The target is acylphosphatase from Guillardia theta, and the binder is a minibinder of 81 residues. All structures here are computed, and every effect on binding is a prediction rather than a measurement.

Target sequence: MSKATAAGSHNNISSFSFEVFGKVQGVFFRKYTQKKALELHLTGWVANTERGTVVGEAEGSPSKLRIMEEWLRTTGSPKSKIEKLEVKDRKQLNEHQHKSFDVRH

Starting binder sequence: SLEATLRELVKIAVKRLPKDMIEFVIEALSEPVDEEDFLNFIRNNVGPEVAERFKEALRGASKDEFDEAMKSTRRFFIELR

In silico complex, binder last:
């Protein structure tokens, strides 16, 4: 398995998209997701869906993304109940695509 | 008045929420919150009709007015828990 070697502004930037299922709306999930992402120096966004899930995208260092993924799988906001996390579109990037981590409506 | 309406709606919410959810919302409201998140909390945990009454009471509020209303709302949750 090769290591990424890059000529660019930010080597070893990764990203993924996610969807969180469970009791995740009505428990301030997006607020706590943003707080966690900012704590980990991740960028991206998070939004509610009309089917009652929470979706988003996170980008940053692979090690911080692993922490974020585990938080999304096991923890979430204090009163959330996470039934399932789906992660997709895992990729490496040459540079950040987002400048902040935003709550989207 | 807005304050009186908010207090009455919180009184209804306190009667319908488990104690741990009352403590949770008190903590969540200790910082500014997004209106959609607050209304979703009420809708999902108290009732959609109560959420609509909150929404109507806050219709047209600026961000600053909404933030002040949430401080009042938090105060009423604390008072009435």
């Amino acid at each position: 398995m090769s290591k990424a070697t890059a000529a660019g502004s930010h080597n070893n930037i990764s990203s993924f998209s996610f969807e969180v299922f469970g009791k995740v709306q009505g428990v301030f999930f997006r607020k706590y997701t943003q707080k966690k992402a900012l704590e980990l120096h991740l960028t991206g966004w998070v939004a509610n869906t009309e089917r009652g899930t929470v979706v988003g995208e996170a980008e940053g260092s692979p090690s911080k993304l692993r922490i974020m993924e585990e938080w999304l799988r096991t923890t979430g906001s204090p009163k959330s109940k996470i039934e399932k996390l789906e992660v997709k579109d895992r990729k490496q990037l040459n540079e950040h695509q987002h400048k902040s981590f935003d709550v989207r409506h | 008045s807005l304050e009186a309406t908010l207090r009455e709606l919180v009184k209804i919410a306190v009667k319908r929420l488990p104690k741990d959810m009352i403590e949770f919302v008190i903590e969540a409201l200790s910082e500014p919150v997004d209106e959609e998140d607050f209304l979703n909390f009420i809708r999902n945990n108290v009732g959609p009709e109560v959420a609509e009454r909150f929404k109507e009471a806050l219709r047209g509020a600026s961000k600053d007015e909404f933030d002040e209303a949430m401080k009042s709302t938090r105060r009423f949750f604390i008072e009435l828990r």

The site comprises the target's loop from Gln25 to Phe28, the following helix with Arg30, Lys31 and Tyr32, and nearby residues including Pro78, Lys79 and His105. The binder faces it with its second and third helices and the loop between them.

The first variant, with lysine in place of the binder's Arg75, is computed to be neutral. This position in the fifth helix makes no steady contact with the target as either residue, and the positive charge is preserved. The starting design remains the running best.

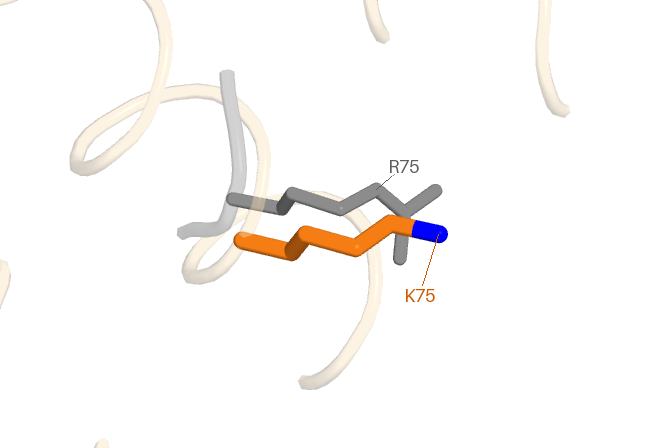
Lysine in place of Arg75, with no target residue near enough to draw; close-ups show old side chains in gray, new ones in orange and target residues in blue. Here and below, any dashes link polar atoms that lie close in one sampled model; the discussion ignores those that don't recur across predictions.

Tyrosine in place of Phe24, together with asparagine in place of Asp37, is computed to be strongly unfavorable. In the running best, Phe24 of the second helix rests against the target's Val27, Phe28, Tyr32, Pro78 and Lys79, while Asp37 of the third helix touches Phe28 and forms a salt bridge with Arg30. The variant cannot be placed reliably on the target. Either the added hydroxyl or the lost charge could be responsible.

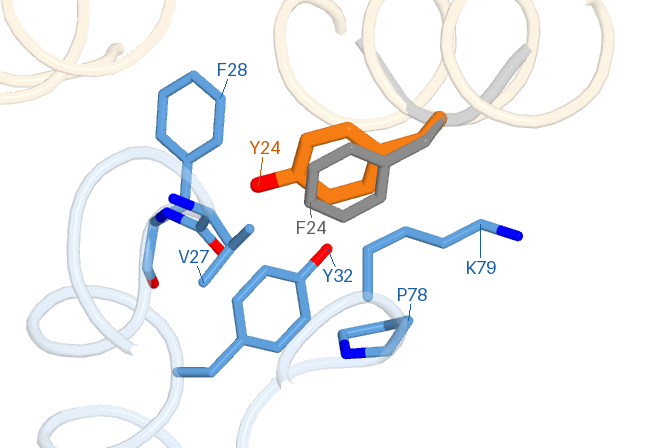
Tyrosine in place of Phe24, overlaid on the earlier pose, with target Val27, Phe28, Tyr32, Pro78 and Lys79.

Arginine in place of Phe41 is also computed to be very unfavorable. The original ring, in the third helix, lies against the target's Gly26 and Phe28; with arginine, no dependable binding arrangement emerges. A flexible, charged side chain is probably a poor cover for this nonpolar patch.

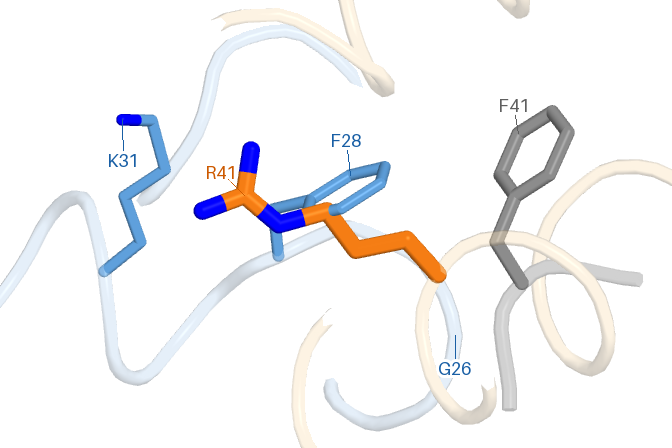
Arginine in place of Phe41, overlaid on the earlier pose, with target Gly26, Phe28 and Lys31.

With arginine in place of Asp37, the computed effect is sharply unfavorable, and the binder's position becomes uncertain. Aspartate pairs with the target's Arg30, so reversing its charge plausibly turns attraction into repulsion, while also adding bulk beside the target's Phe28.

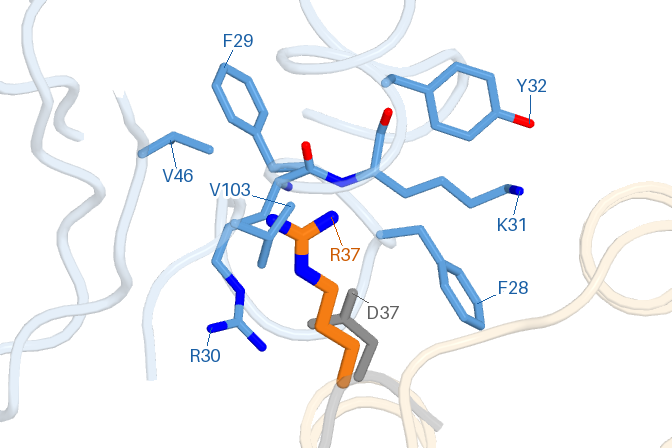
Arginine in place of Asp37, overlaid on the earlier pose, with target residues including Phe28, Arg30 and Lys31.

Tryptophan in place of Phe41 is computed to be highly unfavorable. It still reaches the target's Phe28 but loses Gly26. Elsewhere, the binder's Asp20, Phe24 and Asn44 lose their packing against the target's Lys79, Val27 and Gly26, respectively. The larger ring seems to disturb the fit well beyond its own position.

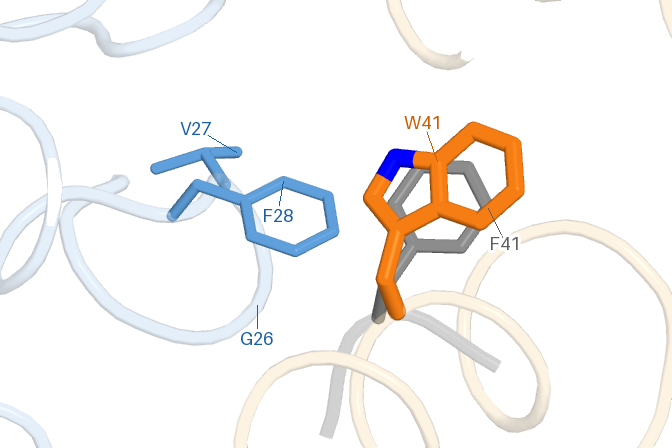
Tryptophan in place of Phe41, with target Gly26, Val27 and Phe28.

Glycine in place of Glu31, in the binder's loop, is computed to be favorable. Glutamate forms salt bridges with the target's Lys31 and Lys35, whereas glycine only grazes Lys31. However, the backbone of the binder's Pro32 gains a hydrogen bond to that lysine, and the binder's Glu36 trades its hydrogen bond to the target's His105 for packing. Exposed salt bridges often contribute little, and glycine may let the loop settle differently. This variant becomes the running best.

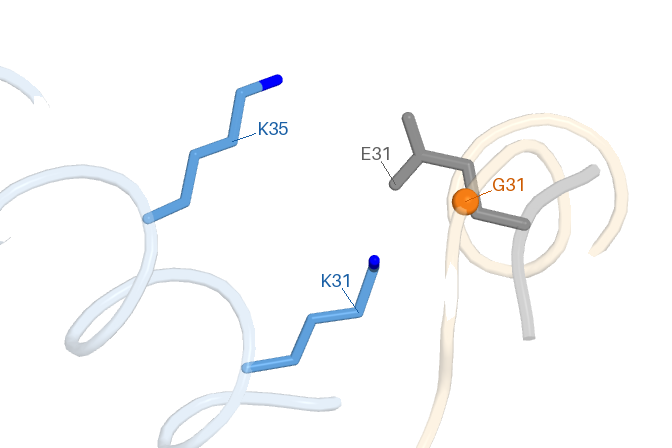
Glycine in place of Glu31, with target Lys31 and Lys35.

Arginine in place of Asp37, now on the glycine-containing design, is again computed to be strongly unfavorable. The aspartate's contacts with the target's Arg30 and Phe28 give way to an unreliable placement. The altered loop does not rescue the charge reversal.

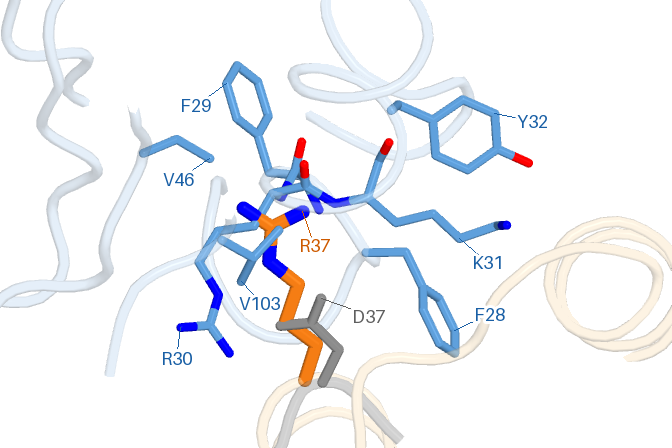
Arginine in place of Asp37, overlaid on the earlier pose, with target residues including Phe28, Arg30 and Lys31.

For methionine in place of Phe24, the computed result is very unfavorable. Methionine retains the target's Val27, Phe28 and Lys79 but misses Tyr32 and Pro78. Both side chains are hydrophobic, which suggests that the broad, flat shape of the ring matters here.

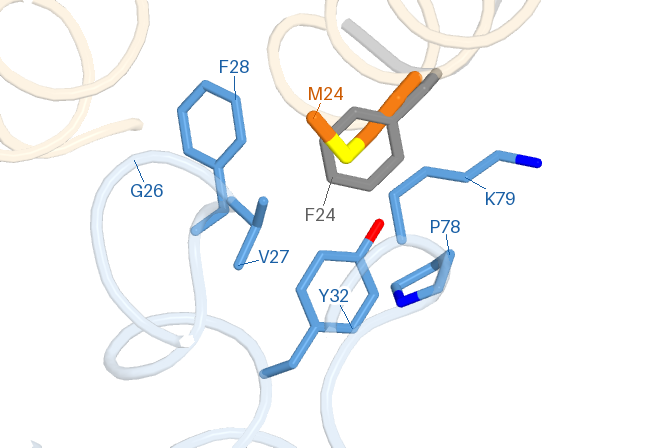
Methionine in place of Phe24, with target Gly26, Val27, Phe28, Tyr32, Pro78 and Lys79.

Tryptophan in place of both Phe24 and Phe41 is computed to be highly unfavorable. Both original rings touch the target's Phe28, and with both enlarged the binder has no convincing placement. Crowding is a reasonable guess, but the change at position 41 is already costly alone, so we learn little about position 24.

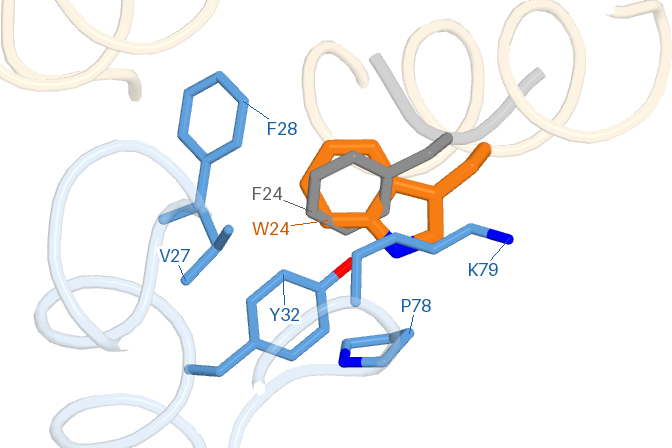
Tryptophan in place of Phe24, with target Val27, Phe28, Tyr32, Pro78 and Lys79.

Aspartate in place of Glu27, in the second helix, is computed to be unfavorable. Glutamate scarcely meets the target's Tyr32, while aspartate hydrogen bonds to it. Yet the binder's Glu36 stops packing against the target's His105, and its Asn44 and Asn45 lose their contacts with the target's Gly26. The shorter side chain may gain its bond at the expense of the third helix's fit.

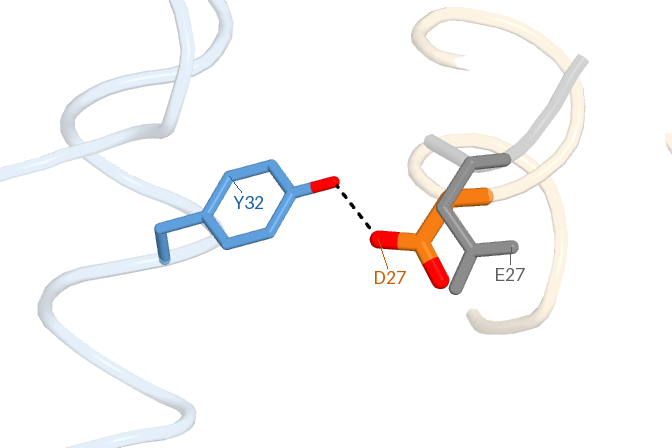
Aspartate in place of Glu27, with target Tyr32.

Isoleucine in place of Val25, combined with histidine in place of Glu27, is computed to be strongly unfavorable. Isoleucine touches the target's Phe28 as valine does, and histidine lies more fully against the target's Tyr32 than glutamate does. These contacts do not explain the loss, and neither change can be singled out.

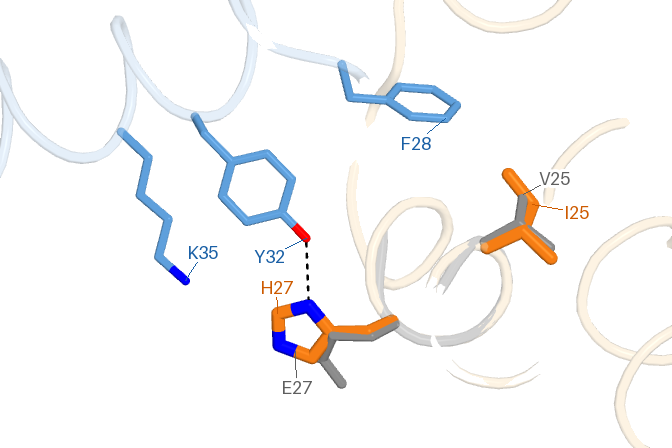
Isoleucine in place of Val25 and histidine in place of Glu27, with target Phe28, Tyr32 and Lys35.

A variant with valine in place of Ile22 and leucine in place of Asn44 is computed to be favorable. Position 22, in the second helix, has no lasting target contact before or after. In the third helix, asparagine touches the target's Gly26, and leucine covers Gln25 as well, although the binder's Phe24 loses the target's Tyr32. Broader nonpolar packing could account for the gain, but an effect of valine within the binder cannot be excluded. Both changes enter the running best.

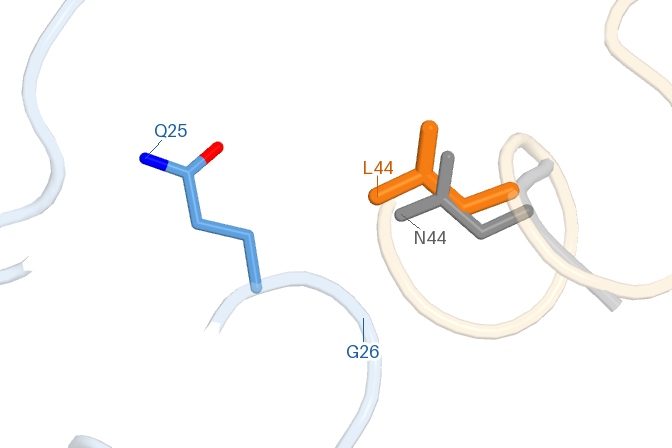
Leucine in place of Asn44, with target Gln25 and Gly26.

Glutamate in place of Gly31 restores the original residue and is computed to make little difference. The salt bridges to the target's Lys31 and Lys35 return, and the binder's Val33 packs against the target's Phe28 and Lys31, but the backbone hydrogen bond from the binder's Pro32 disappears. The two arrangements appear comparable here, so glycine's earlier advantage may depend on context. Glycine stays.

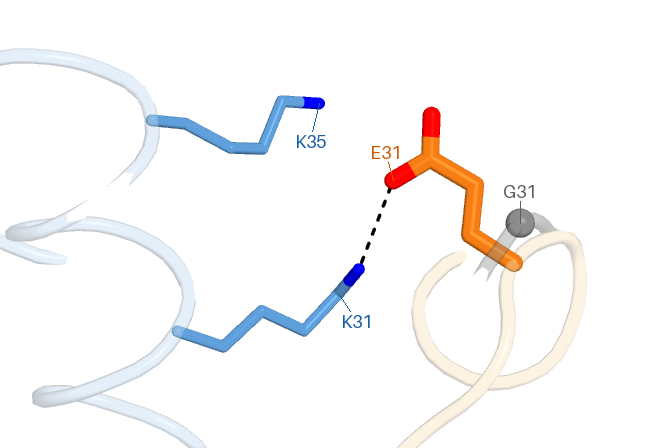
Glutamate in place of Gly31, with target Lys31 and Lys35.

Tyrosine in place of Asn45, in the third helix, is computed to be neutral. A hydrogen bond to the backbone of the target's Gly26 is exchanged for packing on Val27. The binder's Ala28 and Ser30 gain backbone hydrogen bonds to the target's Lys31, and its Leu29 reaches Phe28, while its Asp20 and Leu44 lose packing on Lys79 and Gln25. Gains and losses seem to cancel, and asparagine is retained.

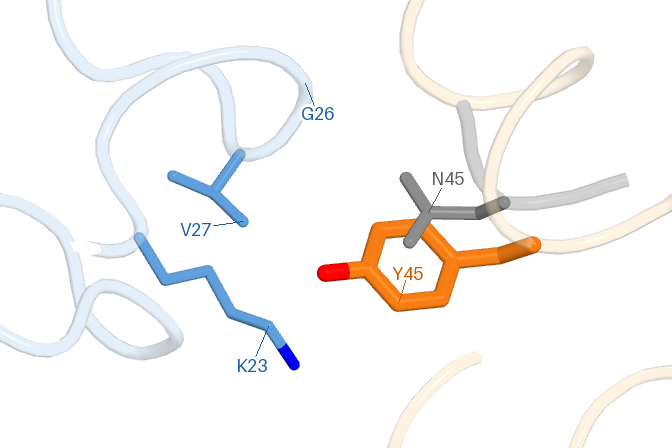
Tyrosine in place of Asn45, with target Lys23, Gly26 and Val27.

With tyrosine in place of Phe41, computed binding is essentially unchanged. Both rings cover the target's Gly26 and Phe28. Taken with arginine and tryptophan, this suggests that the position suits a six-membered aromatic ring and has room for a hydroxyl. The running best keeps phenylalanine.

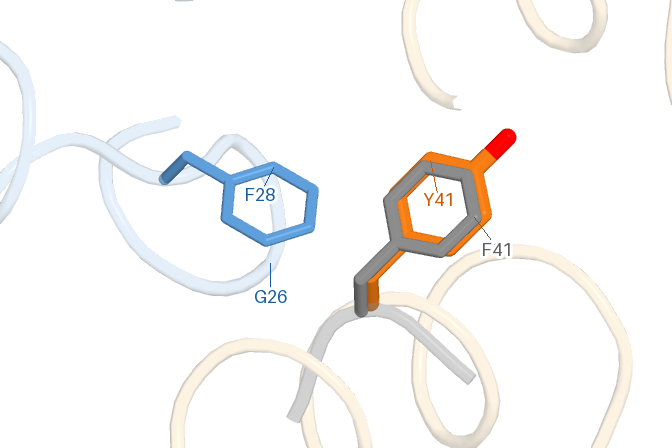
Tyrosine in place of Phe41, with target Gly26 and Phe28.

Tryptophan in place of Met21, in the second helix, is computed to be favorable. Methionine touches only the target's Lys79, while tryptophan spans Lys79 and Val27. The binder's Phe24 also regains the target's Tyr32, its Leu29 meets Phe28, and its Ala28 backbone hydrogen bonds to Lys31. The large ring probably fills spare room and helps seat the whole helix. This variant is the new running best.

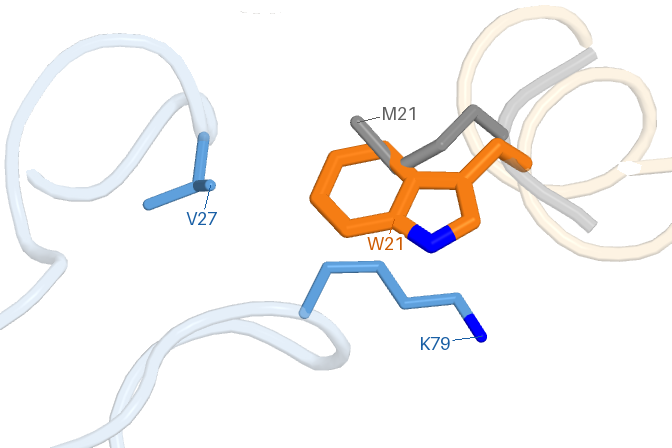
Tryptophan in place of Met21, with target Val27 and Lys79.

Serine in place of Ala28, in the same helix, has no clear computed effect. It preserves the packing on the target's Phe28 and the backbone bond to Lys31, and adds packing and a hydrogen bond with Tyr32. That bond may merely repay the cost of removing water from the hydroxyl. Alanine stays.

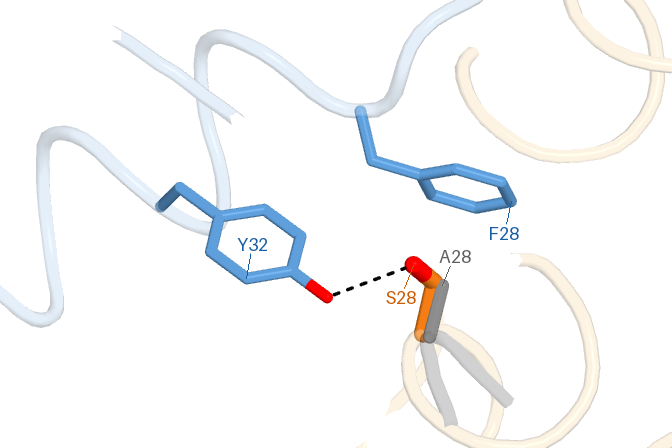
Serine in place of Ala28, with target Phe28 and Tyr32.

Lysine in place of Pro32, in the binder's loop, is computed to be neutral. Both residues hydrogen bond to the target's Lys31 through their backbone, which likely explains why the side chain matters little. Proline is retained.

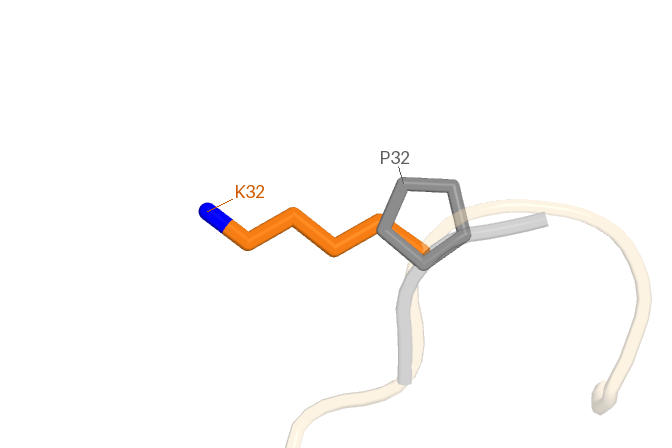
Lysine in place of Pro32, with no target residue near enough to draw.

The best design overall carries tryptophan in place of Met21, valine in place of Ile22, glycine in place of Glu31 and leucine in place of Asn44. Its predicted binding is far more favorable than that of the start, and its interface is modelled with confidence.

Final binder sequence: SLEATLRELVKIAVKRLPKDWVEFVIEALSGPVDEEDFLNFIRLNVGPEVAERFKEALRGASKDEFDEAMKSTRRFFIELR

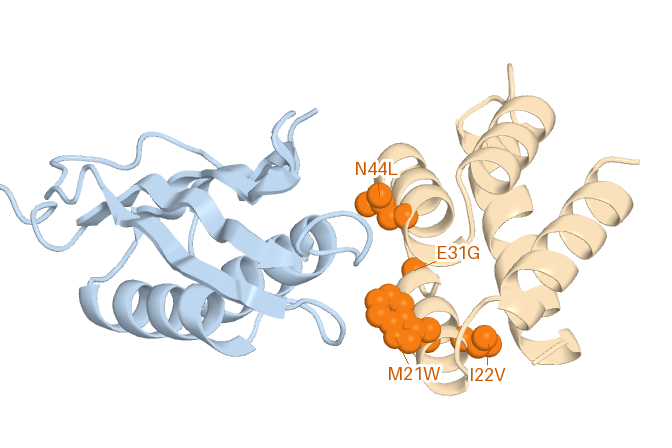
The whole final complex, with the target pale blue, the binder pale orange and the changed side chains as orange spheres.

For this target, the predictions favor a closely fitted hydrophobic surface around its Val27 and Phe28. On the binder, that means phenylalanine at 24, phenylalanine or tyrosine at 41, and tryptophan at 21, reaching the target's Val27 and Lys79. Leucine at 44, beside the target's Gln25, is favored in combination with valine at 22. Around this core, the best design's Asp34, Glu36 and Asp37 pair with the target's Arg30, its Asp20 pairs with Lys79, and its backbone hydrogen bonds to Lys31; of these acids, only Asp37 is probed by a change.

The predictions argue against arginine at binder positions 37 or 41, tryptophan at 41, methionine at 24 and aspartate at 27. They tolerate the alternatives tried at 28, 32, 45 and 75. An extra hydrogen bond or salt bridge is not in itself a computed gain here, so judge each change by what happens to the whole interface.